Side-chain changes in a minibinder against an alphaproteobacterial ferritin-like protein

Covering a surface where nonpolar patches lie among charged side chains is a chemical compromise: burying the patches is favorable, but the neighboring charges lose water and need new partners. The largely helical site on this target, a ferritin-like domain-containing protein from Alphaproteobacteria, posed that problem for an 89-residue minibinder. All structures and binding changes here came from a computer model's assessment of each variant's interface, not from measurement.

Target sequence: MSSTIAWPLSETATSSADLVEPVRRRLAWWVERPKEHARFLNTLSMMEHIGSRKIMVSQTEGPLGREILKHLAEETRHAFFFKKAAETLARRTLEYDAAETLSPASARMYFGRLDANIAAELGPDVDVEIPYLYVSLIVELRAIWTYRLYQEALAARSGSLSLKSILAEEELHLTQMLERLQALNAKPERYVAGFAQMEDVLFRKLWAALETAADGLPVAA

Starting binder sequence: MSFAFDFSSPERDLQIAELIQYYKTHDDEDILFFFGKLGGGGNDKKMKEVIKKILKAFPDKVKKNRDKLLKLFRKYGQKDLVKEVEKIT

This is the structural model for those sequences.
Amino acid sequence: MSSTIAWPLSETATSSADLVEPVRRRLAWWVERPKEHARFLNTLSMMEHIGSRKIMVSQTEGPLGREILKHLAEETRHAFFFKKAAETLARRTLEYDAAETLSPASARMYFGRLDANIAAELGPDVDVEIPYLYVSLIVELRAIWTYRLYQEALAARSGSLSLKSILAEEELHLTQMLERLQALNAKPERYVAGFAQMEDVLFRKLWAALETAADGLPVAA
Amino acid sequence: MSFAFDFSSPERDLQIAELIQYYKTHDDEDILFFFGKLGGGGNDKKMKEVIKKILKAFPDKVKKNRDKLLKLFRKYGQKDLVKEVEKIT
């Protein structure tokens, strides 16, 4: 484990400590049930696709350097990886709709609120790259947290699906984004803890909606 | 415009329908957030069309939150959305 990412990862781990066991239980539940597991995998694919759109939208005004294009290609490959895994289990093509994902509106609201809250906290007078980097960093903290638990559930089974390559790429992205924030003098030591705590509130709403959808229940009226 | 929503996509109508279903089953804070934080900050014609469709889908929520919505849309200079709230209420 790289010592350079232990601190930012600890902020998400601390905020979500009580979620580890419930999330571990649900992941094990999905891994045991191919139909339901395919729907979860397709949801991860959709969320990675939203992440790739984040890169495209945030970079429309600036130069598209090699590092930005590499990150875009990696996010798109993650969406493809989860889609392929989902369709293999489902044995058919899947769409990003409510029937074949878990609460897609909740996932979009999660990202929308995260993006807006980070922008509001940083204010309008910062380099436009800084809000992008913080959104990306906080999403990566949650993704690494979730995928480590998911990899445990997958490894407890004799299946071929592994998240080790995705995790390695996410950890490298986290390191690069943290280094870039420091180079921009964005003071990540001032902001990351608060952003991780705010993200935890959003994640709990998202995860609850995913579980309700997985149980076949409508979202509460 | 937030990256979370792509209203230029061929799947725009699907996203709108899913948001409408979401707002039917969640409290008013979520739809007010969408109008104020996600939809209010620009001159994107497609986003304004989506906001108007969602406003029209929830006339009771718009009436209940009239003053908040007018304050938010006026803060962001969204004259067309102010007029839409006034029509509905």
């Amino acid at each position: 484990m790289s010592s350079t990412i232990a601190w930012p990862l600890s902020e998400t781990a601390t905020s979500s400590a009580d979620l580890v066991e419930p999330v571990r239980r649900r992941l094990a539940w999905w891994v045991e049930r191919p139909k339901e597991h395919a729907r979860f995998l397709n949801t991860l694919s959709m969320m990675e696709h939203i992440g790739s759109r984040k890169i495209m939208v945030s970079q429309t005004e600036g130069p598209l350097g090699r590092e930005i294009l590499k990150h875009l290609a990696e996010e798109t490959r993650h969406a493809f990886f989860f889609k392929k895994a989902a369709e293999t289990l489902a044995r058919r093509t899947l769409e990003y709709d409510a029937a074949e994902t878990l609460s897609p509106a909740s996932a979009r609201m999660y990202f929308g609120r995260l993006d807006a809250n980070i922008a509001a906290e940083l204010g309008p007078d910062v380099d436009v790259e800084i809000p992008y980097l913080y959104v990306s960093l906080i999403v990566e903290l949650r993704a690494i947290w979730t995928y480590r638990l998911y990899q445990e559930a997958l490894a407890a089974r004799s299946g071929s699906l592994s998240l080790k390559s995705i995790l390695a790429e996410e950890e490298l992205h986290l390191t690069q984004m943290l280094e870039r924030l420091q180079a921009l003098n964005a003071k990540p030591e001032r902001y990351v803890a608060g952003f991780a705590q705010m993200e935890d509130v959003l994640f709990r709403k998202l995860w609850a909606a995913l579980e309700t959808a997985a149980d076949g229940l409508p979202v509460a009226a | 415009m937030s990256f979370a929503f792509d209203f230029s996509s061929p799947e725009r109508d699907l996203q709108i329908a899913e948001l409408i279903q979401y707002y039917k089953t969640h409290d008013d804070e979520d739809i007010l957030f969408f109008f104020g934080k996600l939809g209010g900050g620009g001159n994107d014609k497609k986003m304004k069309e989506v906001i108007k469709k969602i406003l029209k889908a929830f006339p009771d929520k718009v009436k209940k939150n009239r003053d908040k919505l007018l304050k938010l849309f006026r803060k962001y200079g969204q004259k067309d959305l102010v007029k839409e709230v006034e029509k509905i209420t």

In the starting model, the binder met the target with its N-terminal loop and its first two helices. Each variant was made from the running best, initially this design, and compared with it. All mutations were in the binder.

Y22T+L38Y was predicted to destabilize the complex greatly. In the binder's first helix, Y22 had rested on target A105, S106 and M109, while L38 in the second helix lay against target G112. The variant could not be placed reliably. Threonine may have been too short to replace the ring, or the new tyrosine too bulky, but the two effects could not be separated.

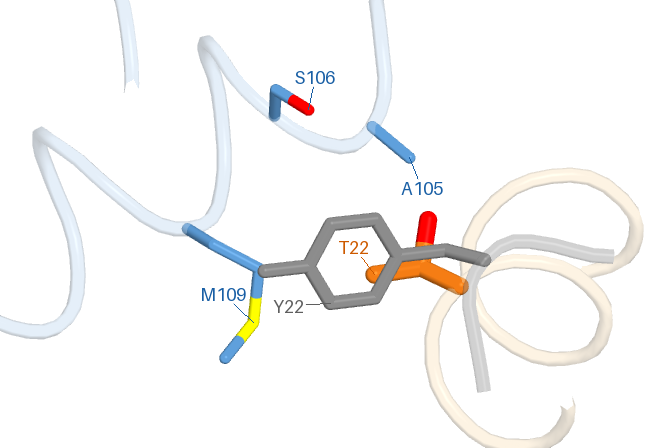
Y22T laid onto the earlier pose, with the old side chain in gray, the new one in orange and target A105, S106 and M109 in blue. Only one of the repeated predictions is pictured each time, with dashes for its possible hydrogen bonds; the discussion ignores those that don't recur across predictions.

For A4H+D6W, the prediction was a much less stable complex. Binder A4, in the N-terminal loop, had touched target R108 and F111 and hydrogen-bonded to R108 through its backbone, and binder D6 had formed a salt bridge with target R53. No dependable pose emerged. Both mutations added bulk and one removed a charge, so crowding and loss of the ion pair were both plausible causes.

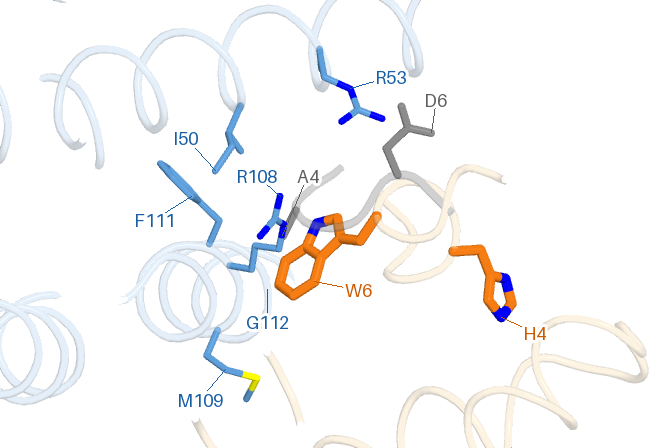
A4H+D6W with target residues including R53, R108 and F111.

D6G+E29D was also predicted to be strongly destabilizing. Glycine left no side chain to pair with target R53, whereas E29, in the binder's second helix, had only grazed target R113. That made D6G the likelier cause, although it was not tested alone and the variant's position on the target was uncertain.

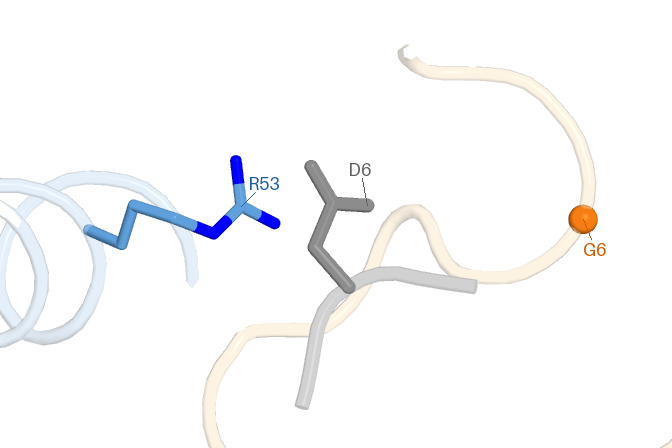
D6G superimposed on the earlier pose, beside target R53.

Q15D sharply lowered the predicted stability of the complex. The glutamine, in the binder's first helix, had lain against target R108. An acid might seem a natural partner for arginine, but no convincing binding mode was found. Aspartate is shorter and less favorable in a helix, so it may have lost the packing without reaching the charge.

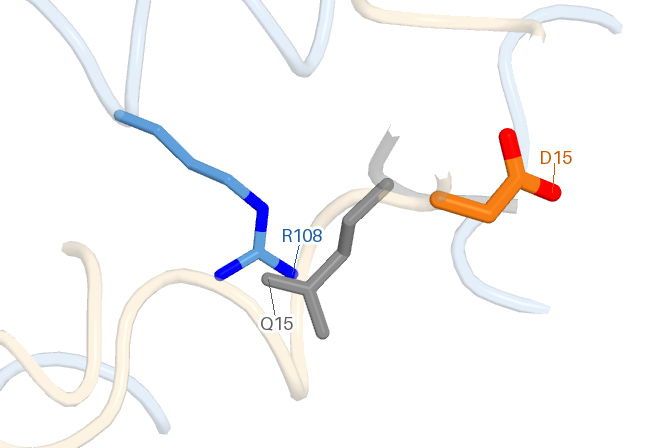
Q15D laid onto the earlier pose, with target R108.

A large destabilization was predicted for F33V. From the binder's second helix, F33 had covered target G112, R113 and A116. Glycine and alanine leave a helix surface open to a broad ring, and valine probably could not span it, though there was no trustworthy pose to confirm this.

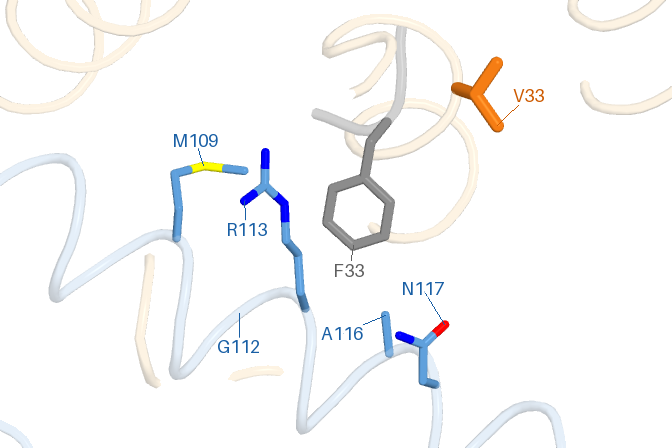
F33V with target residues including G112, R113 and A116.

With F3L+D6N, the modelled complex became far less stable. In the binder's loop, F3 had nestled among target I50, K54, F111, D115 and V135. Leucine kept the nonpolar character but gave up the flat ring, and asparagine kept the size of D6 but not its charge opposite target R53. Either loss could have mattered, and the new contacts could not be established.

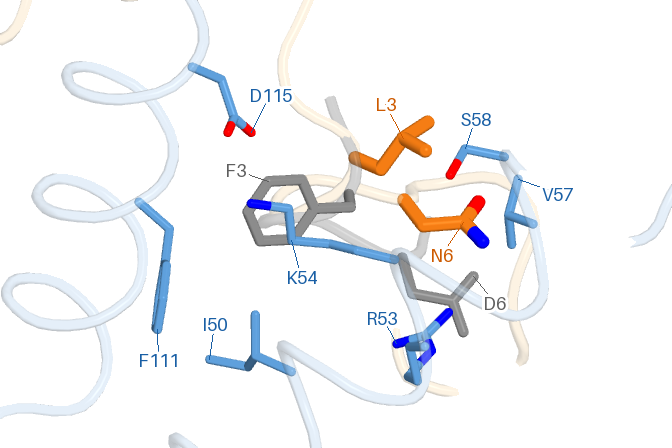
F3L+D6N with target residues including I50, R53, K54 and F111.

F33W+G41K was predicted to stabilize the complex, and it became the running best. Binder W33 still lay over target G112 and R113 but touched M109 in place of A116. Elsewhere, binder F5 gained contact with target M109, and binder L38 lost contact with target G112. Loop position 41 had no steady target partner as either glycine or lysine. The larger ring was therefore the more likely source of the gain, consistent with the valine result, although F33W was not tested alone.

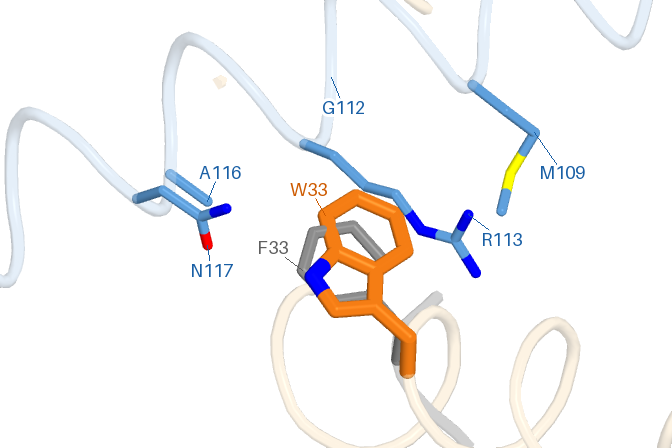
F33W with target residues including M109, G112, R113 and A116.

Adding I31L+K37Y stabilized the predicted complex further, and both mutations were carried forward. In the binder's second helix, K37 had touched target A116. Tyrosine kept that contact and added a hydrogen bond to target D115, while position 31 made no consistent contact before or after. A ring with a polar tip suits an alanine beside an aspartate and may explain the gain, though L31 could have helped within the binder's fold.

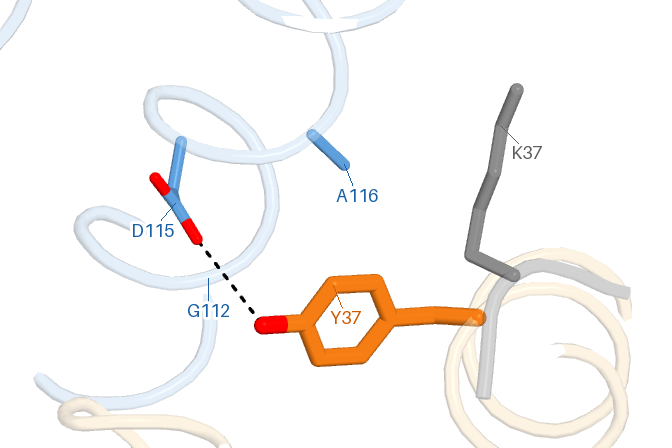
K37Y with target G112, D115 and A116.

F3M+F5I was predicted to destabilize the complex severely. In the running best, binder F3 sat among target I50, K54, V57, F111 and D115, with a backbone hydrogen bond to R53, and binder F5 leaned on target R108 and M109. The variant had no well-defined placement. Both replacements were nonpolar, which suggested that at least one of these positions depended on shape as well as hydrophobicity.

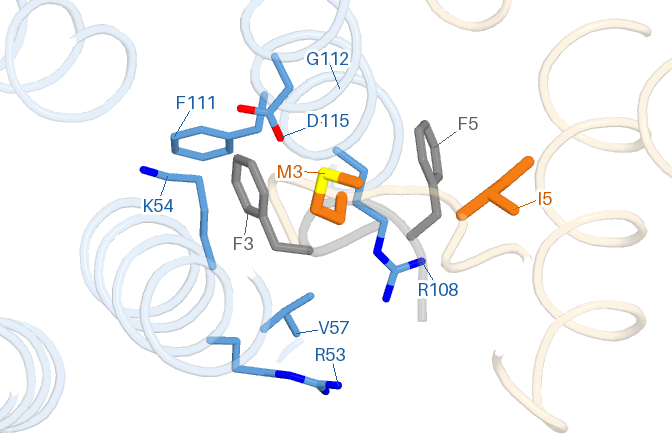
F3M+F5I with target residues including K54, V57, R108 and F111.

Predicted stability fell steeply with F3Q+D30R. Glutamine put a polar amide in place of the well-packed F3 ring. D30, in the binder's second helix, had formed salt bridges with target R113 and K205, so arginine there would face like charges. Either mutation could have done the damage, and the resulting pose was too uncertain to interpret.

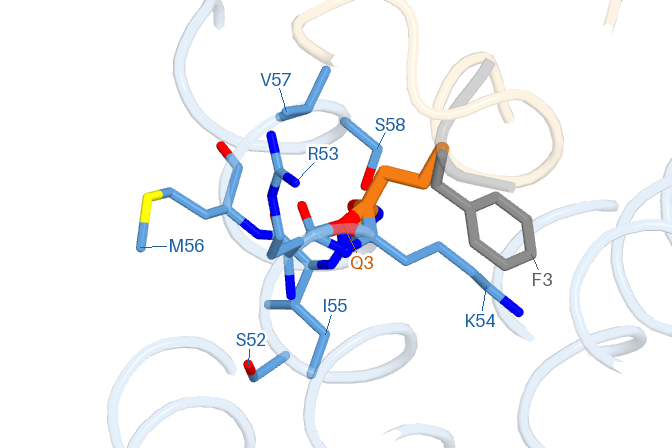
F3Q with the target stretch from S52 to S58.

Y22L+W33E left the computed complex much less stable. It removed the binder ring on target A105, S106 and M109 together with the one on target M109, G112 and R113. No reliable arrangement was found. Glutamate could in principle pair with target R113, but any such attraction apparently fell short of replacing the lost packing.

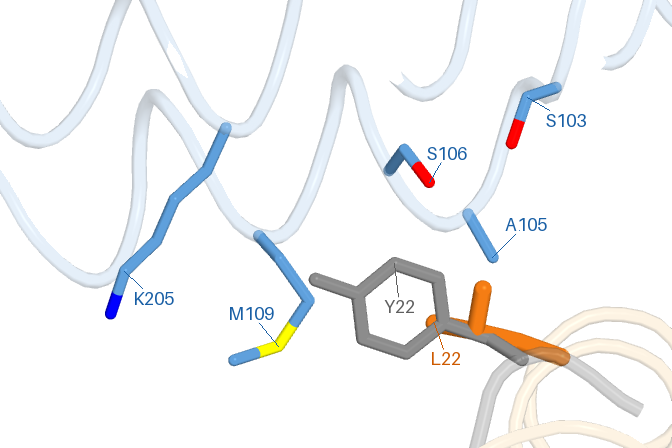
Y22L, from Y22L+W33E, with target residues including A105, S106 and M109.

Y22L alone was predicted to destabilize the complex greatly as well. Even with W33 retained, the binder could not be positioned with confidence. As with the earlier threonine, a smaller side chain may have been unable to cover target A105, S106 and M109 as tyrosine had. The result also meant that the preceding loss could not be assigned to W33E.

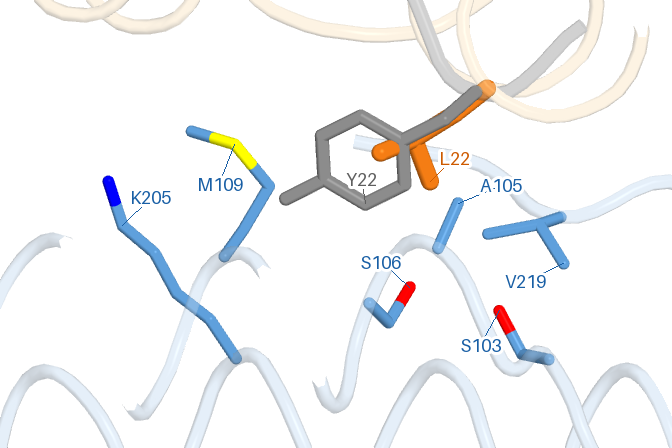
Y22L with target residues including A105, S106, M109 and V219.

For D6N+Y23L, a large loss of stability was predicted. Binder N6 stayed against target R53 and hydrogen-bonded to it, whereas D6 had shown only packing there in the running best. In the binder's first helix, Y23 had touched target M109, but leucine found no steady partner. The lost ring contact offered one explanation, and weaker electrostatic attraction to R53 another.

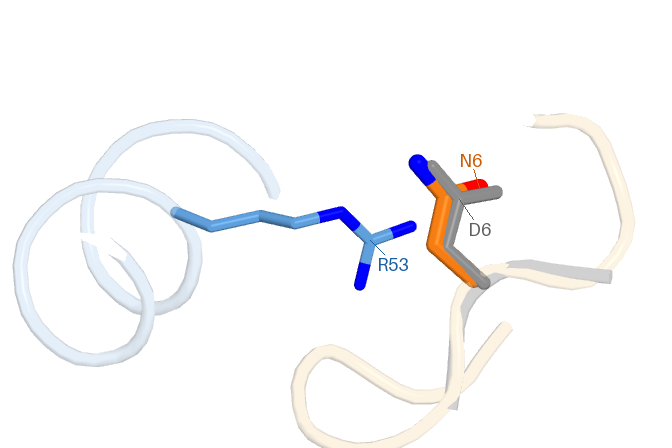
D6N beside target R53.

F5S was strongly destabilizing in the prediction. The binder's phenylalanine had rested against target R108 and M109, whose long side chains offer a ring considerable surface. Small, polar serine probably could not replace that packing, although the variant's own contacts remained unresolved.

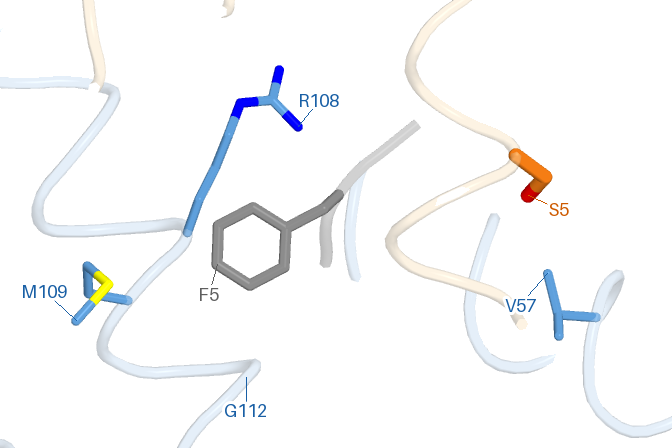
F5S placed on the earlier pose, with target V57, R108, M109 and G112.

Y23F was predicted to stabilize the complex and was kept in the running best. Phenylalanine touched target M109 just as tyrosine had, so the contacts did not explain the gain. One possibility is that removing the hydroxyl lowered the cost of burying the ring beside methionine.

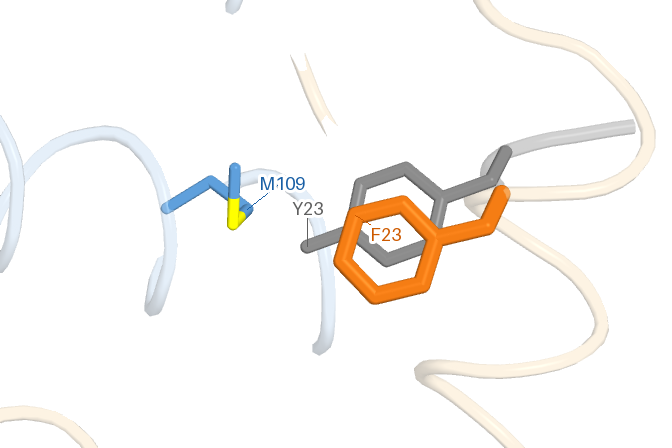
Y23F beside target M109.

A4V+D6N brought a large predicted destabilization. Binder V4 kept the backbone hydrogen bond to target R108 and the contact with F111, and added packing against R108 and G112. Binder N6 still touched target R53, but the salt bridge present in the running best was gone. Elsewhere, binder M1 lost target V57 and binder F5 lost target M109, while binder D30 gained a salt bridge to target K205. The missing charge, or a loop displaced by valine, may have outweighed the added contacts.

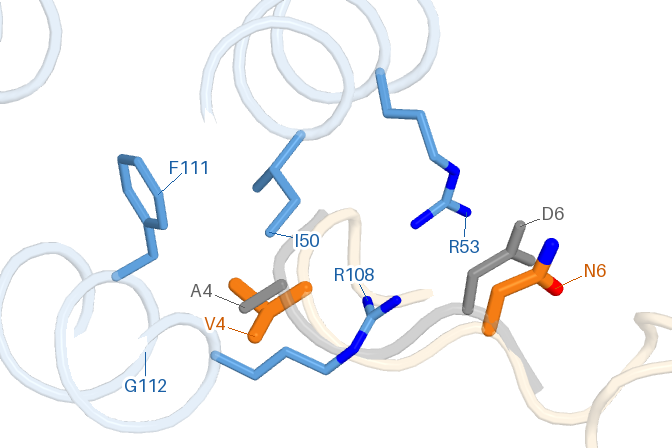
A4V+D6N with target I50, R53, R108, F111 and G112.

D6Y was predicted to make the complex far less stable. The binder's aspartate had both touched target R53 and paired with its charge, and the tyrosine variant gave no credible pose. This single mutation showed that position 6 mattered in its own right. A preference for a small acid would fit every variant tried there, although added bulk and lost charge were not separated here.

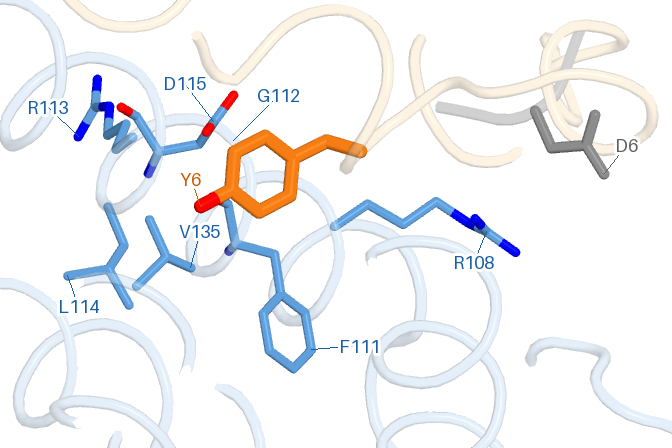
D6Y overlaid on the earlier pose, with target residues including R108, F111 and D115.

The best design overall carried Y23F+I31L+F33W+K37Y+G41K. Its interface was modelled with confidence, and its complex was predicted to be far more stable than that of the starting design.

Final binder sequence: MSFAFDFSSPERDLQIAELIQYFKTHDDEDLLWFFGYLGGKGNDKKMKEVIKKILKAFPDKVKKNRDKLLKLFRKYGQKDLVKEVEKIT

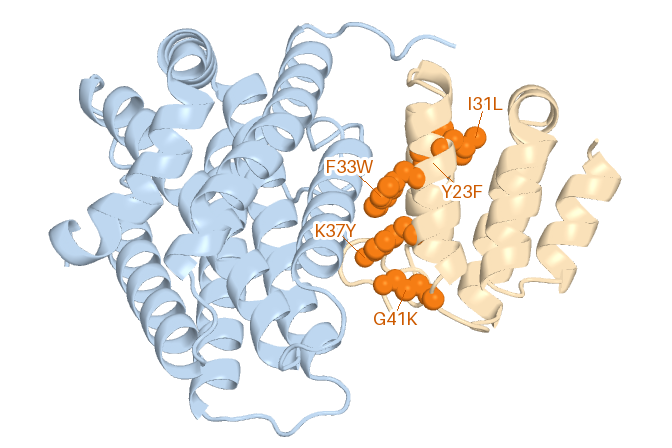
The whole final complex, with the target in pale blue, the binder in pale orange and the side chains that differ from the start as orange spheres.

Against this target, the predictions favored a band of aromatic side chains with acids at its edges. In the binder's loop, they favored phenylalanine at position 3, among target I50, K54, V57 and F111, and at position 5, against target R108 and M109. Between them, alanine at position 4 hydrogen-bonded to R108 through its backbone. In the first helix, the preferred residues were glutamine at 15 beside target R108, tyrosine at 22 over target A105, S106 and M109, and phenylalanine at 23 on M109. In the second helix, they were tryptophan at 33 across target M109, G112 and R113, and tyrosine at 37 reaching target D115, each introduced alongside another mutation. Binder D6 and D30 supplied the negative charges opposite target R53 and R113.

The clearest changes to avoid, judging by the single-mutation predictions, were replacing the rings at binder positions 5, 22 or 33 with smaller side chains, shortening Q15 to aspartate, and exchanging D6 for a bulky neutral residue. Paired mutations also argued, less directly, against losing the rings at 3 or 23, enlarging A4, neutralizing D6 or reversing the charge at 30. Hydrophobicity alone did not appear to be enough: the predictions favored broad rings over the target's nonpolar patches, with polar and charged partners kept for the residues around them.